Side-chain changes in a minibinder against a DUF4242 protein

The target was a bacterial DUF4242 domain-containing protein, modelled with this sequence: MPKYIIERDVPGVGSLSLREQKAGALKSLRAVKELGIQWQQSYICGNKTFCVYIADNKDIVRKHAERSGFPATKITEVKTMHDPTTAEMPINESTPDPPID

The starting design was a helical minibinder of 89 residues: SRLRRLLRKLKNYLAEKMKQGQAMFLGQNIRDFIKQNPELREEIERRGLTPSQFVDKAMDVVLDNELKEQSFDEIMERVYEMMESYKAQ

The two are predicted to dock like this:
């Protein structure tokens, strides 16, 4: 299943109390269960969120965002992820490029 | 009762904020409602609580009932039951 990053403008989201953050996460777990999508993680900035989901298609992810009351400003498909271990990937002349996961 | 009437007003206010996409700001919306509605503040204080204590306790009810996947109406009924346990002075 594809992975998507959802950007949303959410004024004041970086100032949520811990109780508000927990309540929102619990509600999100319920919503993703109902839509059959997988919530991976979210990055909460001052007035913006970047949320990562695994879902069958972009439309389901857009529907999830719209239900939250903050429509996605951008939904981008993730082709691959890099971290420091990516630099350790062995490559030689006979190694084909790996498929995108 | 006065408590039930006041909490019904709070429920309606919060429901409207949720329609406007403000559901994640529930604690802030409760605080704002108390600021706009001194009658509720007075009822909270008559029961021996500060407004901040009420907000914390109401949010704890929300958290407990989100784990149980209860509806917003059911959650607000739990808030009412919680407040009934604090007798007015």

How it sat on the target could not be predicted reliably. All structures and binding effects described here were computed, and experiments might show something different. Each candidate was made from, and compared with, the parent sequence, meaning the best design up to that point. Mutations always refer to the binder.

1. Q22M and Q28I replaced two glutamines, one in a loop and one in helix 2, neither with assignable contacts. The predicted effect was negative. This candidate had no dependable placement either, so contacts could not explain the result, and the starting design remained the parent sequence.

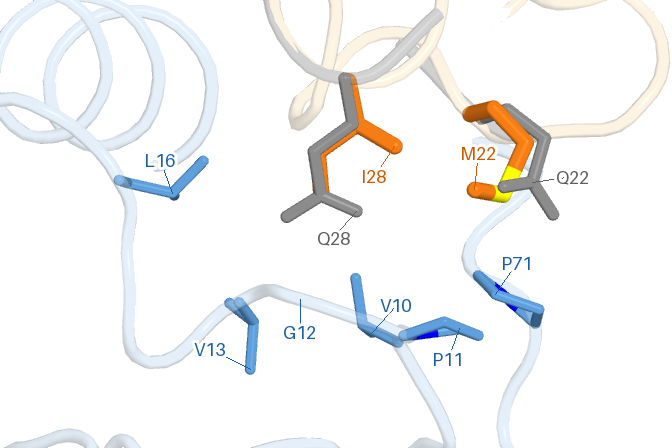
Q28I and Q22M near target Val10 to Val13, Leu16 and Pro71, with the old binder overlaid on the new pose (old side chains gray, new orange, target blue). Dashes in these pictures mark polar contacts in a single prediction; the text follows the consensus of the predictions, so the two can differ.

2. G21N changed a loop glycine and L63I a leucine in helix 4, both without known partners. The modelled interface improved, and both mutations were kept. The binder now had a defined position, with Asn21 against target Gly69 and Ile63 against target Arg19, Lys22 and Ala23. Either contact may have helped seat it.

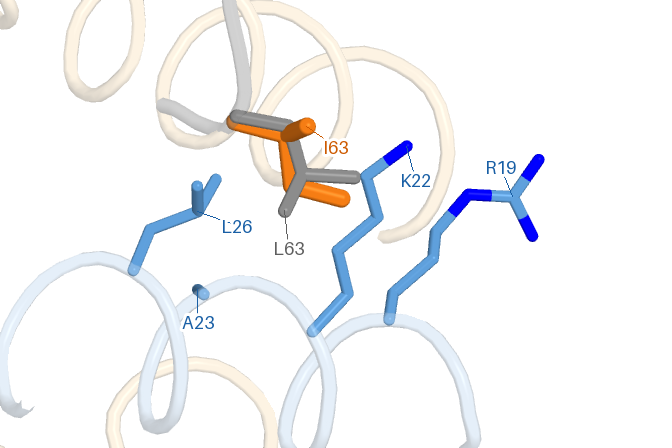
L63I beside target Arg19, Lys22, Ala23 and Leu26.

3. D56T and E66K replaced two acids in helix 4. Asp56 had formed a salt bridge and a backbone hydrogen bond with target Arg19, while Glu66 had paired with target Arg30 and touched Leu26 and Lys27. The candidate was predicted to bind far more weakly. Its placement became uncertain, plausibly because this positively charged target helix favored acidic partners.

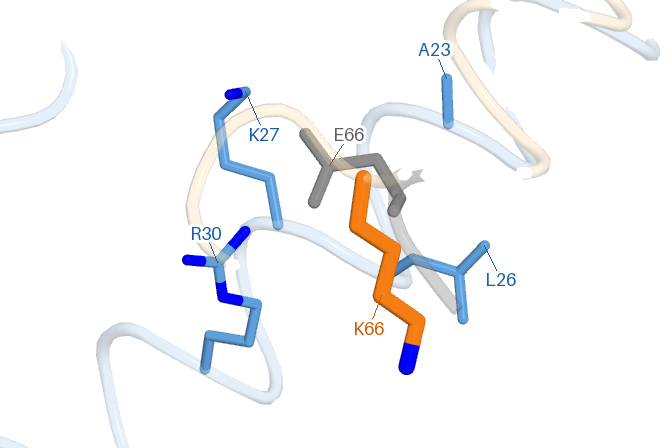
E66K overlaid on the earlier pose, with target Ala23, Leu26, Lys27 and Arg30.

4. N65G removed a helix 4 side chain that had no lasting target contact. The predicted effect was positive, and the mutation was carried forward. Gly65 made no steady contact either, but binder Gln70 gained a backbone hydrogen bond to target Arg30, while binder Asp60 lost its packing against target Arg19. Glycine may have let the end of the helix adjust.

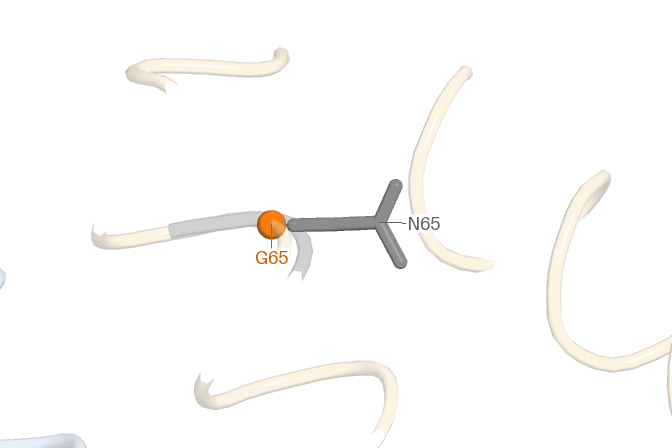
N65G, with no target residue near enough to draw.

5. M59L altered a helix 4 methionine that lay against target Arg19 and Glu20. The modelled interface deteriorated. Leu59 reached only Arg19, although binder Asp60 regained its packing there. The shorter, branched leucine probably could not span both target residues.

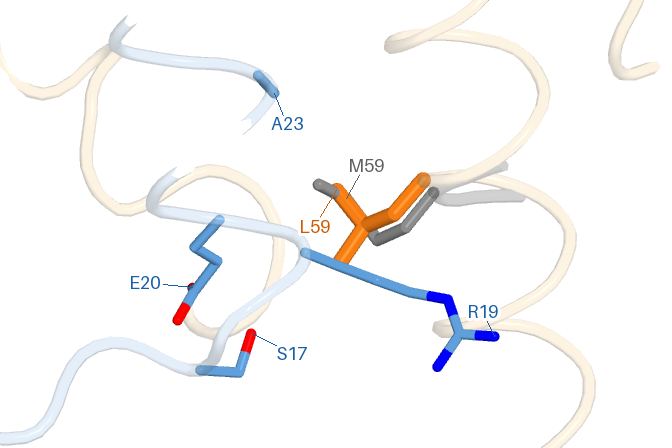
M59L with target Ser17, Arg19, Glu20 and Ala23.

6. A23V enlarged a loop alanine that had no consistent partner. This was expected to reduce affinity greatly. Val23 touched target Lys27, but binder Met24 left target Phe70, binder Glu66 lost its packing against Lys27, and binder Gln70 lost its bond to target Arg30. The added bulk may have displaced the loop.

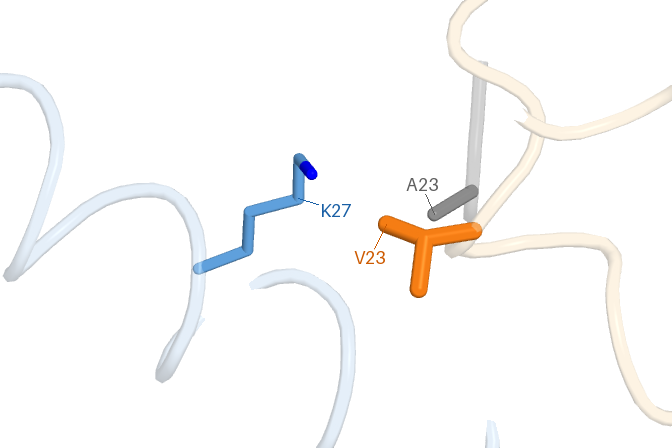
A23V next to target Lys27.

7. L67R put a charge in helix 4, where leucine had rested on target Leu26. Predicted to bind more tightly, this candidate became the parent sequence. Arg67 kept the Leu26 contact, presumably through its hydrocarbon stem, but sat near the similarly charged target Lys22. The contacts did not explain the gain.

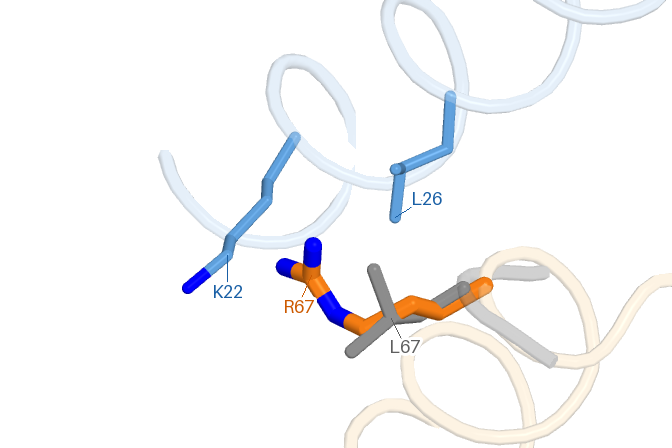
L67R with target Lys22 and Leu26.

8. G27Y added an aromatic ring in helix 2, where glycine had made a backbone hydrogen bond to target Glu20. The predicted effect was strongly negative. Tyr27 kept that bond and touched target Ser17, Arg19 and Glu20, and binder Asp56 gained a backbone hydrogen bond to Arg19. The extra contacts may have reflected crowding.

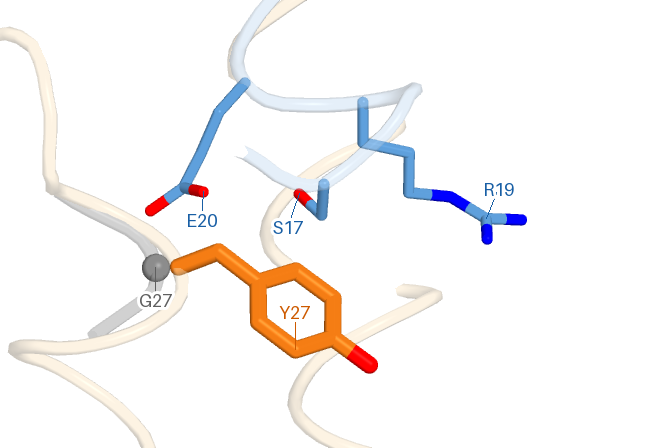
G27Y beside target Ser17, Arg19 and Glu20.

9. M59R exchanged the methionine lying across target Arg19 and Glu20 for arginine. The modelled interface deteriorated sharply. The binder could no longer be placed reliably, perhaps because repulsion from Arg19 outweighed any attraction to Glu20.

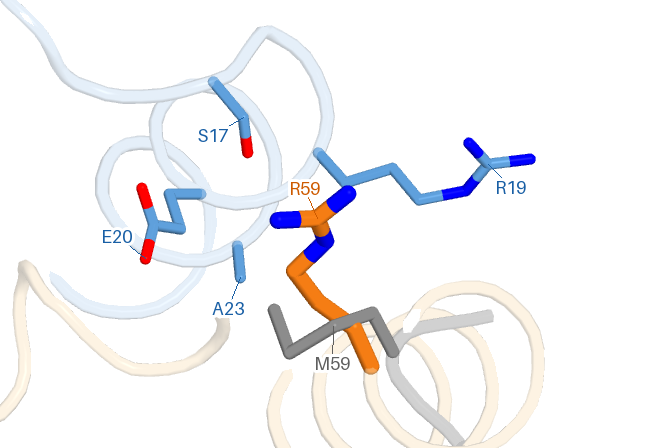
M59R overlaid on the earlier pose, with target Ser17, Arg19, Glu20 and Ala23.

10. G27N put a small polar residue in place of the glycine bonded to target Glu20. The candidate was predicted to bind much more weakly. Asn27 preserved the backbone bond and pressed against Glu20, suggesting that even a modest side chain fitted poorly here.

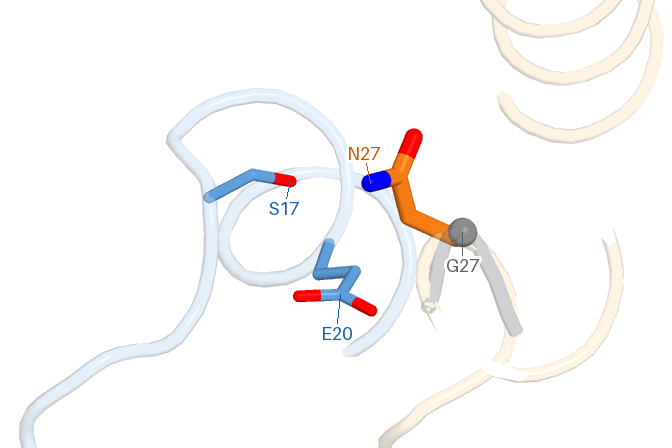
G27N with target Ser17 and Glu20.

11. G27Y and M59W introduced two aromatics, where glycine had bonded to target Glu20 and methionine had touched Arg19 and Glu20. Together they were expected to reduce affinity severely. No trustworthy binding position emerged, possibly because both rings crowded the same stretch of target helix.

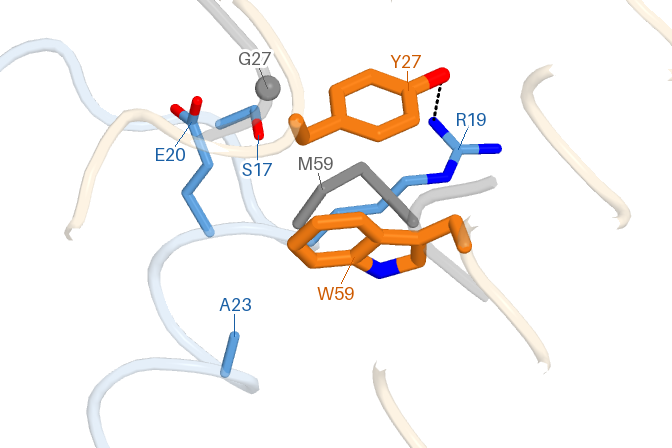
M59W and G27Y with target Ser17, Arg19, Glu20 and Ala23.

12. D60E lengthened the helix 4 acid paired with target Arg19, and R67I replaced the arginine beside target Leu26 and Lys22. The predicted effect was strongly negative. Glu60 kept the salt bridge and added packing, and Ile67 still touched Leu26, but binder Asn21 lost a hydrogen bond to the backbone of target Gly69. The binder may have shifted, though neither mutation could be singled out.

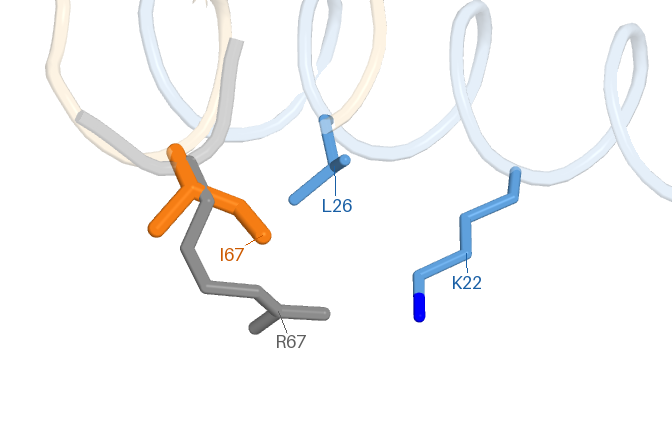
R67I near target Lys22 and Leu26.

13. N21Y and F25L changed two loop residues. Asn21 had hydrogen-bonded to target Gly69, and Phe25 had covered target Val10, Gly12, Val13 and Leu16. The pair was expected to enhance affinity and entered the parent sequence. Leu25 touched only Val10, but Tyr21 spread over target Ala65, Gly69, Phe70 and Pro71. Binder Ala23 also met target Lys27 and Gly69, forming a backbone-to-backbone hydrogen bond with the latter. Together, the mutations probably reseated the loop on this largely nonpolar patch.

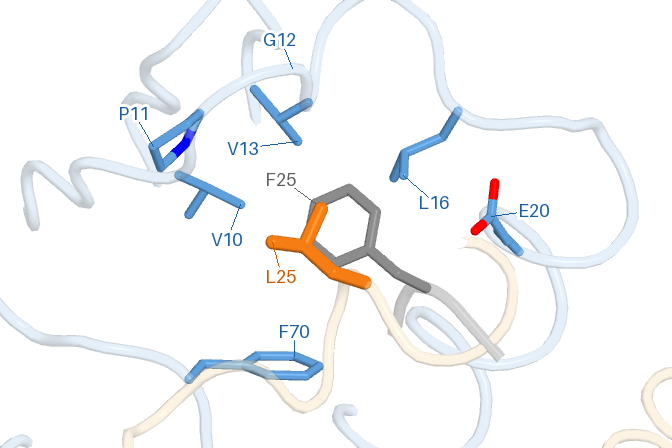
F25L with target Val10 to Val13, Leu16, Glu20 and Phe70.

14. M59L and E66S shortened two helix 4 residues, the methionine on target Arg19 and Glu20 and the glutamate then paired with target Lys27 and Arg30. The modelled interface deteriorated greatly. The binding position became unclear, and losing the acid likely compounded the cost seen with M59L alone.

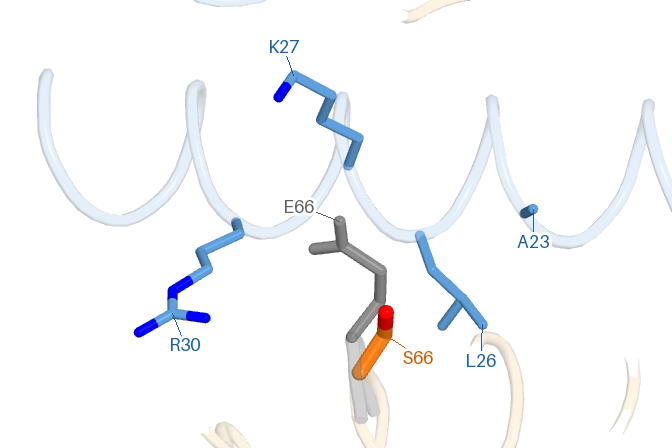
E66S with target Ala23, Leu26, Lys27 and Arg30.

15. E74T replaced a helix 5 glutamate that made no persistent target contact. Predicted binding was essentially unchanged, and the parent sequence was retained. Thr74 also found no partner, consistent with a position outside the interface.

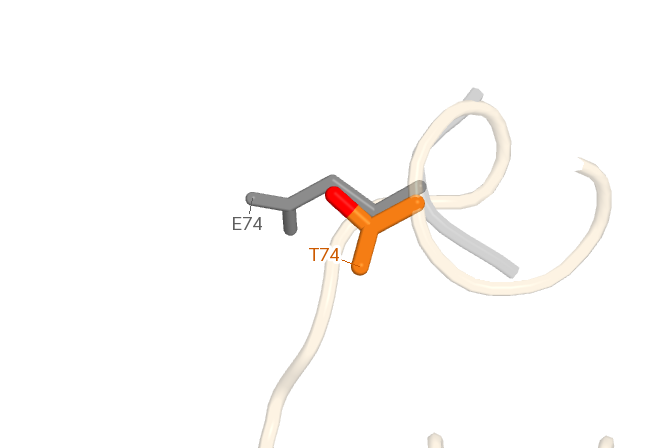
E74T, with no target residue within drawing range.

16. M24F changed a loop methionine resting on target Val10 and Phe70, and L26N a helix 2 leucine that grazed target Glu20. This candidate was predicted to bind far more weakly. Phe24 instead met target Gly24 and Lys27, and Asn26 lay against Glu20. Binder Tyr21, Ala23 and Leu25 each lost packing, suggesting that the loop had been pulled out of place.

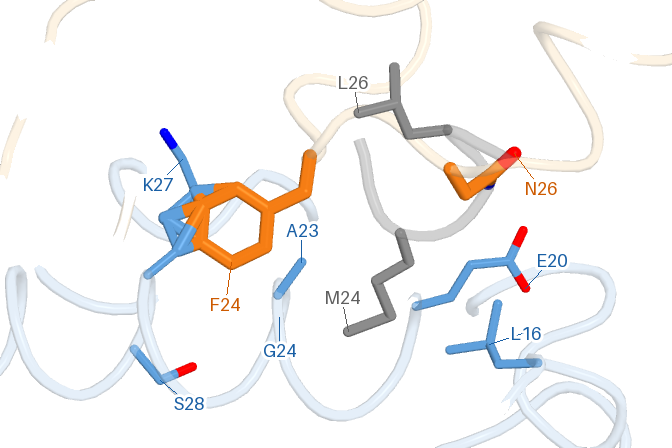
M24F and L26N, with the old binder overlaid on the new pose, near target Leu16, Glu20, Ala23, Gly24, Lys27 and Ser28.

17. G27E placed an acid at the glycine bonded to target Glu20. A large reduction in affinity was expected. Glu27 kept that bond, touched Glu20 and hydrogen-bonded to target Ser17, while binder Met24 reached target Val13. However, binder Tyr21 lost target Ala65, and binder Ala23 lost target Lys27 and its bond to Gly69. As with tyrosine and asparagine, crowding was a likely cause, here perhaps with charge repulsion.

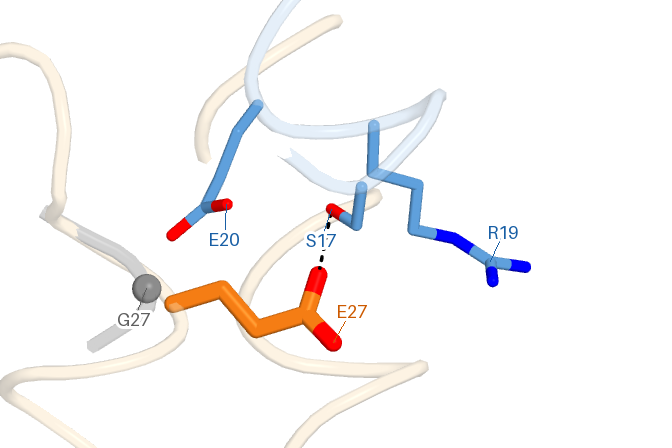
G27E beside target Ser17, Arg19 and Glu20.

The best design overall was candidate 13: SRLRRLLRKLKNYLAEKMKQYQAMLLGQNIRDFIKQNPELREEIERRGLTPSQFVDKAMDVVIDGERKEQSFDEIMERVYEMMESYKAQ

It differed from the start by G21Y, F25L, L63I, N65G and L67R, and was predicted to bind far more tightly, with a confidently modelled interface.

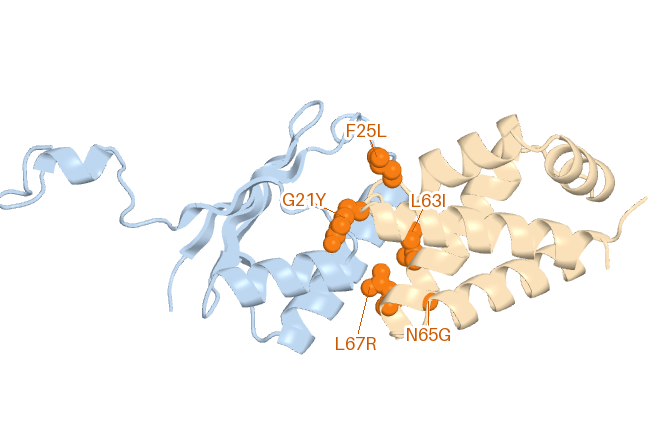
The final complex, with the target pale blue, the binder pale orange and side chains differing from the start as orange spheres.

The predictions favored a binder that met the target's basic helix with acids: Asp56 and Asp60 for target Arg19, Glu66 for target Lys27 and Arg30, and Glu69 for target Lys33. Binder Arg31 supplied the opposite charge for target Glu20. Packing along that helix came from a long, flexible methionine at binder position 59, isoleucine at 63 and arginine at 67, with glycine preferred to asparagine at 65. In the binder's loop, the favored combination was aromatic Tyr21, small Ala23 and nonpolar Met24 and Leu25, covering the target around Val10 and Gly69 to Pro71.

The predictions argued against replacing binder Gly27 or Met59, enlarging Ala23, or making paired changes that removed Glu66. Additional contacts at one residue were a poor guide, especially when they came at the expense of contacts elsewhere.